# Nanobody design against a Rhodanobacter VRR-NUC domain-containing protein

Target, the VRR-NUC domain-containing protein from Rhodanobacter: MDVATYRALVAGASGGGLASAVVPKPHRRGEPEYHEPVRFFPLVACLAEIHPSSAEELEDVWSTSSGGRRDRATAGKLKAAGQKRGVPDIEALIPIAGQHGLVIELKPIDSGRASKEQSARLVRLRRRGYRAELCHGGVAAGQVLCDYLRLPWPPDAVARVEAYLALQHLQRRLRRQANRRDSKCQTPISLRTASP

Starting nanobody, numbered sequentially along its chain: QVQLQESGGGLVQAGGSLRLSCAVSGSTPSWGLYGWYRQAPGKQREFVASIFFPAFTDYRDSVKGRFTISRDNAKNTVYLQMNSLKPEDTAVYYCNALTALATSPTTVEIYWGQGTQVTVSS

Predicted starting complex, target first:
């Protein structure tokens, strides 16, 4: 979001009115696999809103925290503490209809294979009574989650996720812009007349 | 159509507390982005705090730790608890709501309240 978009959002309608702006979609370049948890968990939040009777169960859907950059010393310490290769990216330890829970290995929309360790883990967990899935993209993972929890898939789920991500991005931009010292270059914006 | 009505402003001594309320009426999704802004005389309207569903909050640095934004979904009301108030917090406080259309999710609509005066005396 640029400065002009921020100012339009702040300077919108006069005190009780409506304004609108187009917010650019979030950019996803550089880290494709890392971005898919970013799309999936907003979808879980939208599902909790749409299906409030399932909101408590949806709180028990989490990331296994296996991503991000590690130096060799940190990776060695995590391995000694029991971190293992091939752990699925998403866990929902919610028993349903004789299955002990759901696990999802998450890959980019248009690429990626499960490693040998990941594939073997998925097979092993299925034998133990878990639903274990490989999903390409956060939307596919959301569809699997809805099917597992026996929740209707919302027909506008993708649009809801895009709206969620647009607003989340905007929240961060608004805070950053407000905290930058706009020390000297701006004429104060006149307060728009609030209609009594 | 979304309407916002602020209340709870007033005059308070430095170090005191106030709670602002923003009653939201009309059609909004509960996952909208709600916020508080303030404007002192001769200054630009500035961000104070925001809340995004389910409870993601953000604050300008100068109020962090002193102010708390919250939402009651059942009452469709957004609150700003303001503690340890300083004369620098004197302003008109505006509630806003940012919503996105499900049919056009990159279009954001912005609704503003009429404002409530907060005056902090030294």
């Amino acid at each position: 979001m640029d400065v002009a978009t921020y100012r339009a959002l702040v300077a919108g309608a006069s005190g009780g009115g409506l304004a609108s702006a187009v917010v650019p979609k979030p950019h996803r370049r550089g880290e494709p696999e890392y971005h898919e948890p970013v799309r999936f968990f907003p979808l879980v939040a939208c599902l909790a809103e749409i299906h409030p009777s399932s909101a408590e169960e949806l709180e028990d859907v989490w990331s296994t925290s296996s991503g991000g950059r590690r130096d060799r010393a940190t990776a060695g310490k995590l391995k000694a503490a029991g971190q293992k290769r091939g752990v699925p990216d998403i866990e929902a330890l919610i028993p349903i209809a004789g299955q002990h829970g759901l696990v999802i290995e998450l890959k980019p929309i248009d690429s990626g294979r499960a490693s040998k360790e990941q594939s073997a883990r998925l097979v092993r967990l299925r034998r133990r009574g878990y639903r274990a899935e490989l999903c390409h993209g956060g939307v596919a993972a959301g569809q699997v989650l809805c099917d597992y929890l026996r929740l209707p898939w919302p027909p506008d789920a993708v649009a809801r996720v895009e709206a969620y991500l647009a607003l989340q991005h905007l929240q961060r931009r608004l805070r950053r812009q407000a905290n930058r010292r706009d020390s000297k270059c701006q004429t104060p914006i006149s307060l728009r007349t609030a209609s009594p | 159509q979304v309407q916002l009505q602020e209340s709870g402003g007033g005059l308070v001594q430095a170090g005191g507390s106030l709670r602002l309320s923003c009653a939201v009426s009309g059609s909004t999704p509960s996952w909208g982005l709600y916020g508080w802004y303030r404007q002192a005389p001769g200054k630009q309207r500035e961000f104070v705090a925001s809340i995004f569903f389910p409870a993601f909050t953000d604050y300008r640095d100068s109020v962090k730790g002193r102010f708390t934004i919250s939402r009651d979904n059942a009452k469709n009301t957004v609150y700003l608890q303001m503690n340890s108030l300083k004369p620098e917090d004197t302003a008109v406080y505006y509630c806003n709501a940012l919503t996105a259309l499900a049919t056009s999710p990159t279009t954001v609509e912005i609704y503003w309240g009429q404002g409530t005066q907060v005056t902090v005396s030294s």

Every gain, loss and tie described here, like every structure, was predicted by computation rather than measured.

## Ser50Gly + Tyr111Leu

This mutant was inferior to the starting design by the score. In the binder, CDR2 Ser50 had hydrogen-bonded to target Gln171, and CDR3 Tyr111 had rested against target Leu18. Glycine removed the bonding hydroxyl and leucine replaced the aromatic ring, but the mutant could not be placed reliably, so the cause remained unclear. The starting design stayed the current lead.

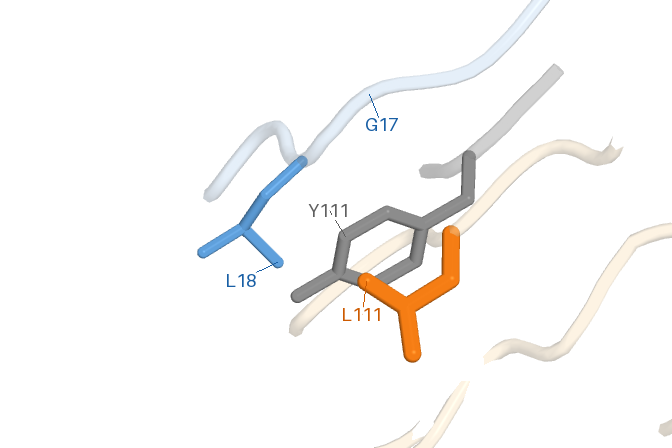
Tyr111Leu near target Gly17 and Leu18, with the old side chain gray, the new one orange and target residues blue. Here and below, any dashes link polar atoms that lie close in one sampled model; only those that persist from model to model count as bonds in the text.

## Trp31Tyr + Phe56Leu

By the score, this pair was superior, and it became the current lead. In CDR1, Trp31 had lain against target Ala163 and Leu167. Tyrosine contacted target Ala159, Arg160 and Ala163 and hydrogen-bonded to Asp156, a plausible fit for a ring with a polar tip.

In CDR2, position 56 exchanged a backbone hydrogen bond to target Gln171 for nonpolar contact with target Ala45 and Tyr164. The binder shifted, bringing its Phe52, Pro54 and Leu98 against target Arg160, Glu49 and Gln171, respectively. Neither mutation could be credited alone.

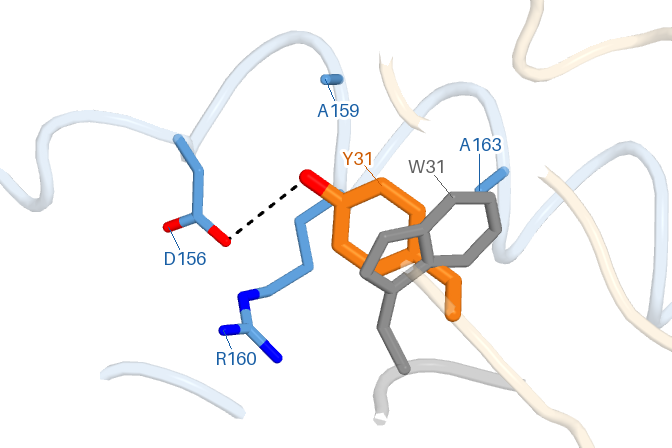
Trp31Tyr with target Asp156, Ala159, Arg160 and Ala163, the old binder overlaid on the new pose.

## Gly32Leu + Thr106Pro + Val108Ile

The triple mutant was far inferior by the score and was dropped. Binder Gly32 had only grazed target Leu167, while CDR3 Thr106 and Val108 had formed backbone hydrogen bonds with Val23 and Ala21 of a target strand. Proline lacks an amide hydrogen and restricts the backbone, and the larger side chains at 32 and 108 may have caused crowding. With no dependable pose, these explanations remained conjecture.

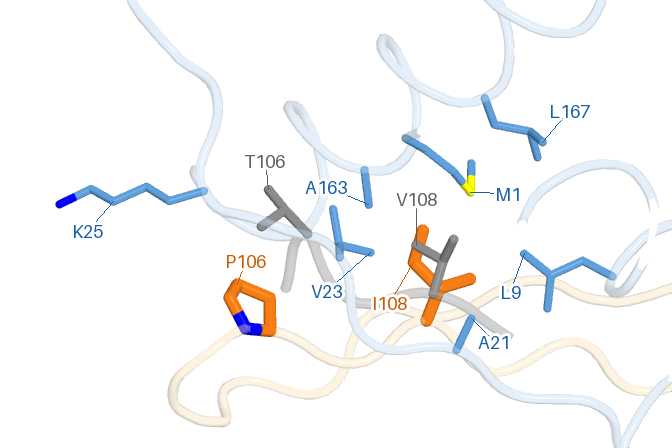
Val108Ile and Thr106Pro with target residues including Ala21, Val23, Lys25 and Leu167.

## Thr99Arg

This single CDR3 mutation proved far inferior by the score and was not kept. Threonine and arginine alike made only marginal contact with target Leu167, so the local contacts did not explain the drop. Elsewhere, binder Phe52 left target Arg160, and binder Pro105 left target Glu162 and Ala163. The long, charged side chain may have disturbed the surrounding loops.

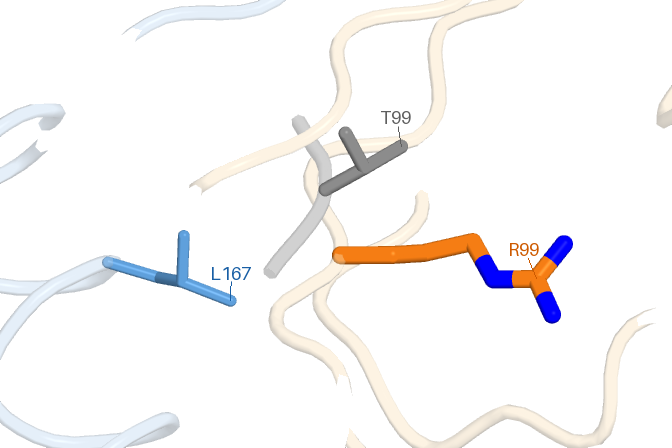
Thr99Arg beside target Leu167.

## Phe53Leu + Leu98Val

These mutations were inferior by the score, and the current lead stood. Binder Phe53 had scarcely reached target Arg160, whereas leucine met target Ala45, Cys46 and Glu49. In CDR3, Leu98 had spanned Leu170, Gln171 and Leu174 on a target helix, but the shorter valine contacted only Leu167. Binder Pro54 and Pro105 also lost target Glu49 and Ala163, respectively. These losses may have outweighed the new packing at 53.

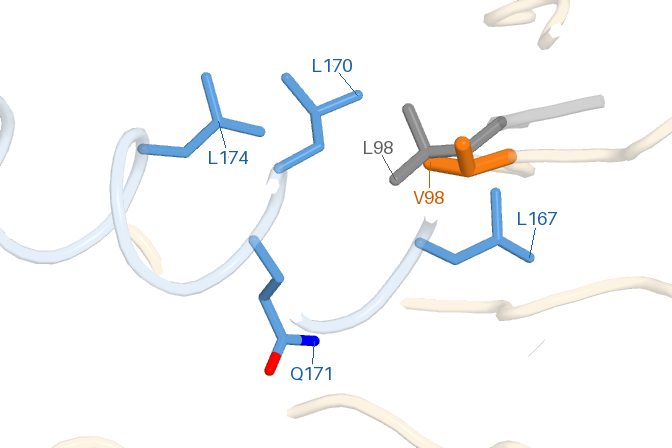
Leu98Val with target Leu167, Leu170, Gln171 and Leu174.

## Leu33Gln

Glutamine at this CDR1 position was inferior by the score, so leucine stayed. Leu33 had sat against target Leu167 and Gln171, while glutamine merely brushed those residues and Gln168. Binder Ala100 gained target Ala163, but binder Phe52 and Pro54 lost target Arg160 and Glu49. A polar amide was probably a poorer partner than leucine for this partly hydrophobic helix face.

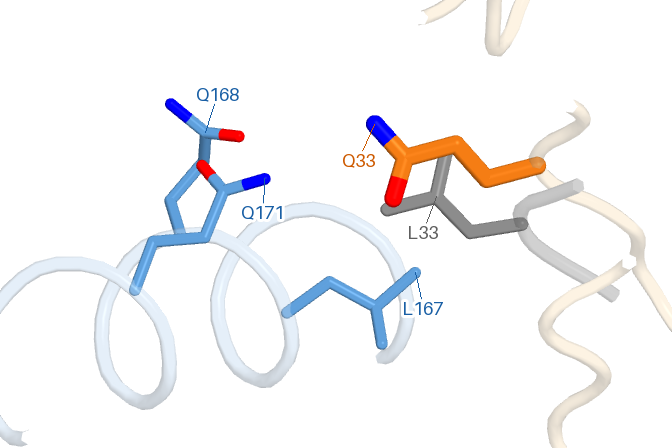
Leu33Gln facing target Leu167, Gln168 and Gln171.

## Leu33Gln + Thr106Ile

The combination was inferior to the current lead by the score and was set aside. Binder Gln33 again replaced leucine's packing with glancing contacts. Binder Ile106 preserved the backbone bond to target Val23, but traded target Lys25 for the nonpolar Ala159 and Ala163.

The pose moved, taking binder Tyr31 from those same alanines to target Cys46 and Glu49 and breaking the bond between binder Ser50 and target Gln171. Isoleucine's new contacts did not make up for the glutamine.

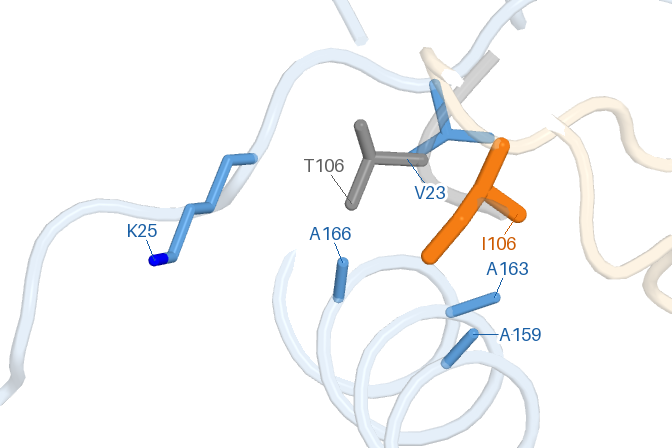
Thr106Ile with target Val23, Lys25, Ala159, Ala163 and Ala166.

## Leu56Gly + Val108Pro + Ile110Gln

This mutant was about level with the current lead by the score and did not replace it. Binder Gly56 gave up target Ala45 and Tyr164. In a shifted pose, CDR3 positions 106, 108 and 110 lost their backbone bonds to target Val23, Ala21 and Ala19. Binder Pro108 retained target Leu170, binder Gln110 met target Leu174, and framework Trp112 reached target Ile189.

The contacts did not readily explain a tie after so many losses, although the altered placement may have compensated.

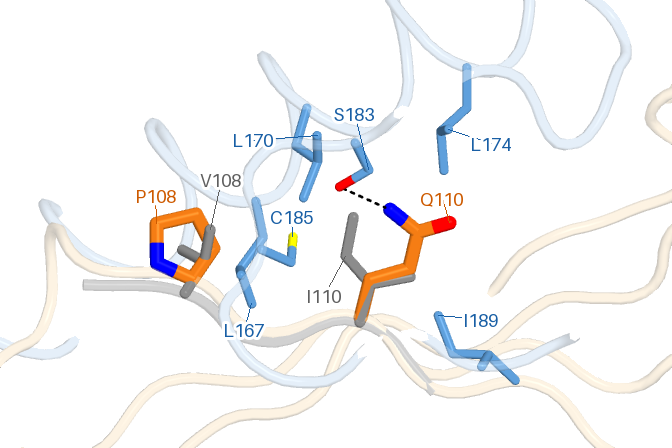
Ile110Gln and Val108Pro with target residues including Leu170, Leu174 and Ile189, the old binder overlaid on the new pose.

## Phe53Gly + Ala55Arg + Ala100Leu

Together these mutations were superior by the score, and all were carried forward. Binder position 53 was peripheral with or without its ring. Binder Ala55 had hardly reached target Glu49, whereas the longer arginine lay against target Ala48. In CDR3, Ala100 had contacted target Leu167, and leucine instead reached target Lys25 and Ala163.

As the binder resettled, its Phe47 gained target Gln171, while its Tyr31 lost the bond to target Asp156. Greater reach and a positive charge near target Glu49 may have helped, but the contributions were not separated.

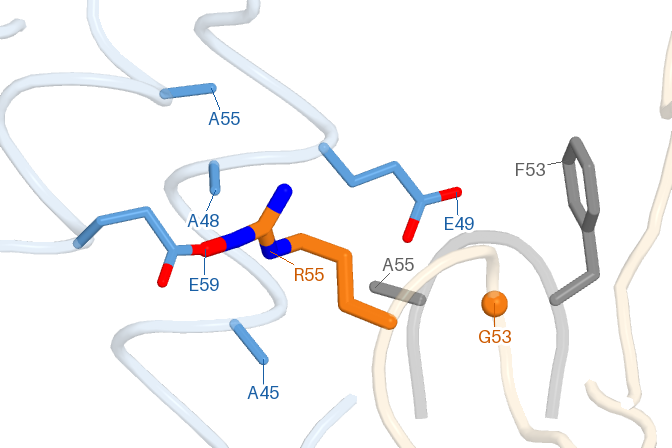
Ala55Arg and Phe53Gly with target residues including Ala45, Ala48 and Glu49.

## Gly32Ser + Thr106Gly

By the score, this pair was comparable to the current lead, which was retained. Binder Ser32 skimmed target Leu167 just as glycine had. The backbone bond at binder position 106, made to target Lys25 in the current lead, returned to Val23, and framework Trp112 gained a backbone bond to target Gly17. Main-chain bonding needs no side chain, which may explain why threonine was dispensable.

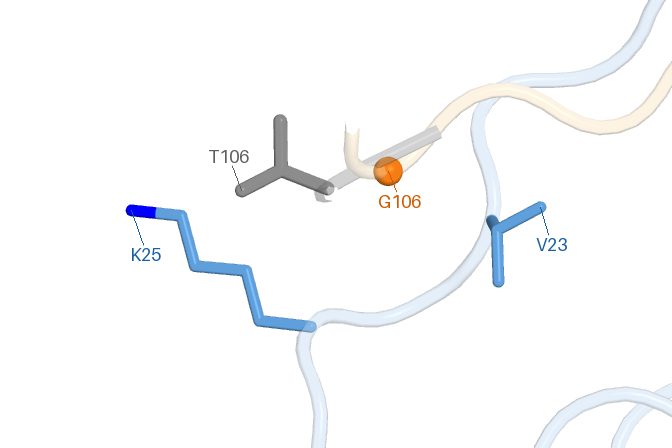
Thr106Gly beside target Val23 and Lys25.

## Pro54Arg

This CDR2 mutant was superior by the score and took over as the current lead. Proline had simply rested against target Glu49. Arginine kept that contact and added a salt bridge and a backbone hydrogen bond to the same glutamate, while binder Phe52 gained target Leu167.

Here the gain belonged to one mutation. It probably reflected both a complementary charge and the backbone amide hydrogen that proline had lacked.

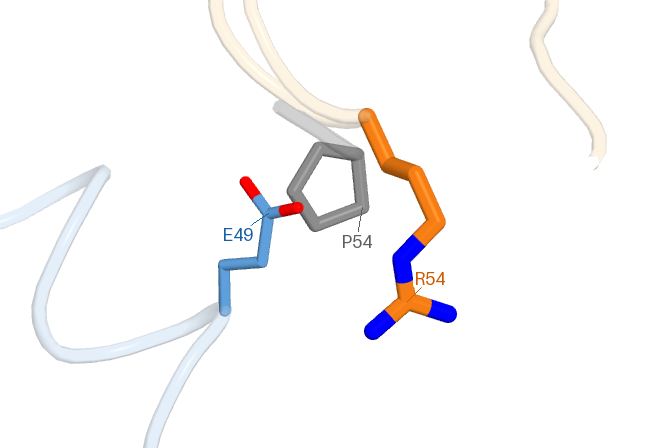
Pro54Arg beside target Glu49.

## Leu33Met + Arg54Pro

This mutant was inferior by the score and went no further. Binder Met33 kept leucine's contacts with target Leu167 and Gln171 and extended to Tyr164 and Gln168. Restoring Pro54 removed the salt bridge and backbone bond to target Glu49, and binder Leu56 lost target Pro42. Undoing the favorable arginine was the likeliest cause, and methionine's broader contact did not offset it.

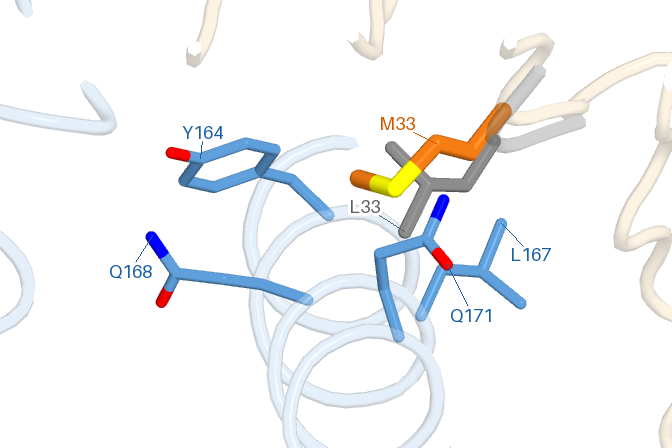
Leu33Met with target Tyr164, Leu167, Gln168 and Gln171.

## Leu33Ile + Leu56Val

The pair came out far inferior by the score, and both leucines were kept. Binder Ile33 still contacted target Leu167 and Gln171. Binder Leu56 had bridged target Pro42, Ala45 and Tyr164, but valine reached only Tyr164. The pose changed, separating binder Phe52 from target Ala163 and Leu167, and binder Arg55 from target Ala48.

Because an earlier mutant with Gly56 had tied, shortening alone was an incomplete explanation. Both new residues branch next to the backbone, which may have strained the loops.

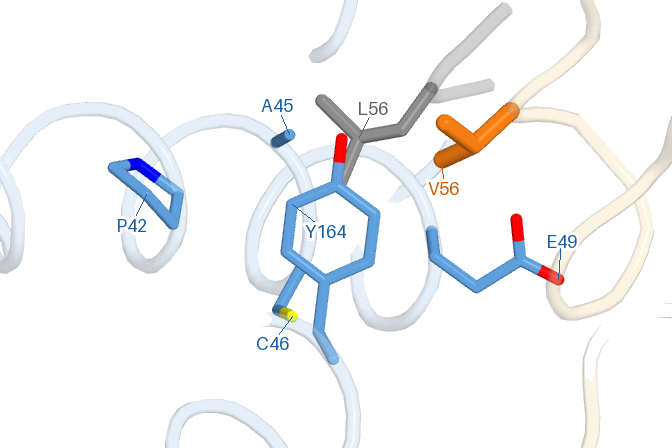
Leu56Val with target Pro42, Ala45, Cys46, Glu49 and Tyr164.

## Ser50Thr + Leu56Val + Val108Tyr

Against the current lead, this mutant was far inferior by the score and was discarded. Binder Thr50 touched target Gln171 without serine's hydrogen bond, and Val56 again held only target Tyr164. The bulky binder Tyr108 exchanged target Val23 for Ala166 while keeping Leu167 and Leu170. Binder Phe52 moved from target Arg160, Ala163 and Leu167 toward Cys46.

Both Val56 mutants thus disrupted Phe52's packing, which cast suspicion on valine without isolating it.

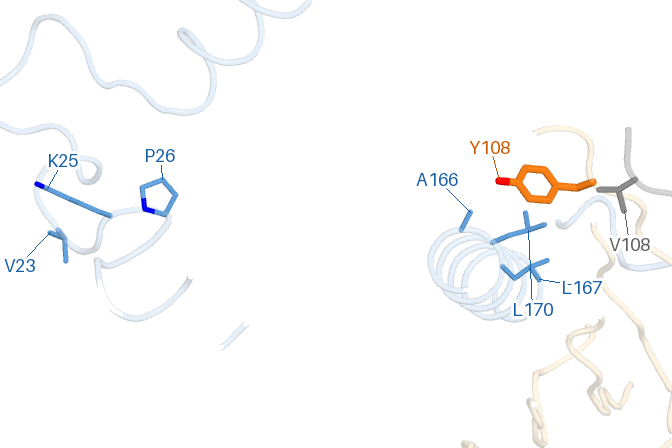
Val108Tyr with target residues including Val23, Ala166, Leu167 and Leu170.

## Leu98Tyr + Thr106Gln

These mutations left the score essentially unchanged and were not adopted. Binder Tyr98 kept leucine's contacts with target Leu170 and Gln171 and added Leu174. Binder Gln106 formed a backbone bond to target Lys25, which threonine only grazed in the current lead. Meanwhile, binder Ser50 lost its bond to target Gln171 and binder Val108 lost target Val23, so gains and losses may have cancelled.

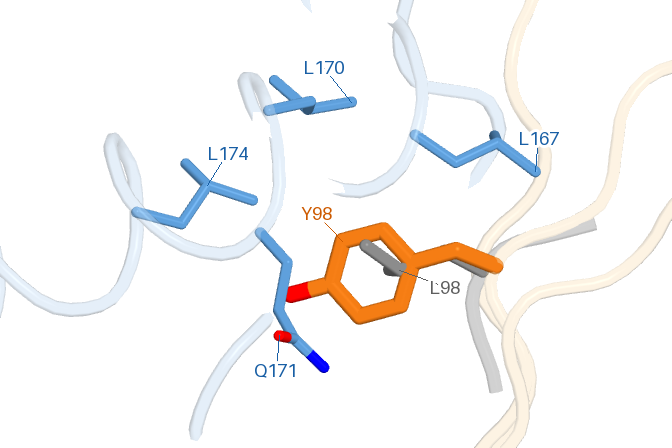
Leu98Tyr with target Leu167, Leu170, Gln171 and Leu174.

## Leu100Phe

Phenylalanine was on a par with leucine by the score, and the current lead held. The ring maintained contact with target Ala163 and Leu167 and added Ala166, while binder Tyr31 regained its bond to target Asp156. This nonpolar patch apparently had room for a larger side chain without rewarding it.

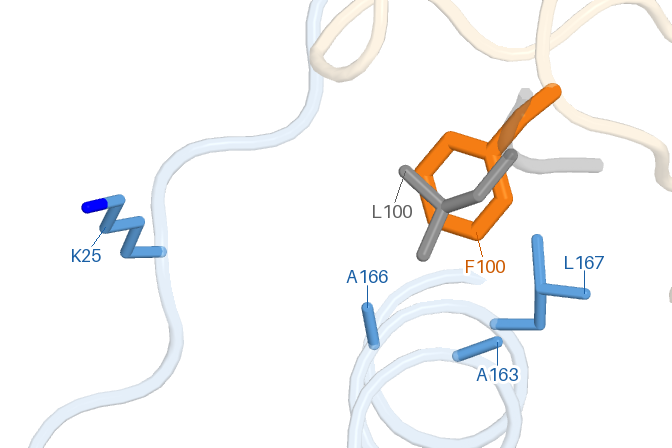
Leu100Phe with target Lys25, Ala163, Ala166 and Leu167.

## Trp31Tyr + Phe53Gly + Pro54Arg + Ala55Arg + Phe56Leu + Ala100Leu

The best design overall was the lead established by Pro54Arg, carrying these six mutations. It was far superior to the starting nanobody by the score, and its interface was predicted with confidence.

Final sequence: QVQLQESGGGLVQAGGSLRLSCAVSGSTPSYGLYGWYRQAPGKQREFVASIFGRRLTDYRDSVKGRFTISRDNAKNTVYLQMNSLKPEDTAVYYCNALTLLATSPTTVEIYWGQGTQVTVSS

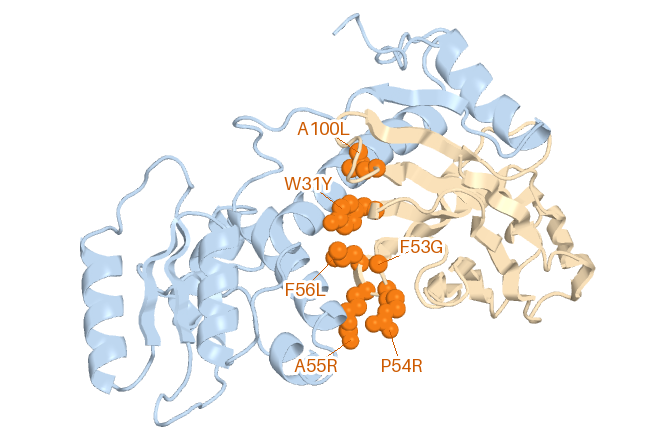
The whole final complex, with the target pale blue, the binder pale orange and side chains that differ from the start as orange spheres.

## What the predictions favored

The predictions favored largely hydrophobic coverage of the target helix from Ala159 to Arg175. The binder supplied aromatic rings at Tyr31, Phe47 and Phe52 and aliphatic side chains at Leu33, Leu98, Leu100 and Val108. Its Leu56 linked that helix to target Pro42 and Ala45, while its Ile110, Tyr111 and Trp112 covered the region of target Leu9, Ala13 and Leu18.

The best-supported polar feature was binder Arg54 paired with target Glu49, with binder Arg55 alongside. Binder Asp58 formed a salt bridge with target Arg175 but was never varied, and the bond from binder Ser50 to target Gln171 could be lost in a mutant that tied. Aromatics at binder positions 98 and 100, and glycine or glutamine at 106, appeared tolerated.

The clearest things to avoid in the binder were glutamine at 33, arginine at 99 and a return to proline at 54. Valine at 56 or 98, proline at 106, larger residues at 108 and replacements of Ser50 were disfavored only in combinations. Extra contact at one position did not reliably improve predicted binding, and several inferior mutants shared a loss of packing between binder Phe52 and the target helix.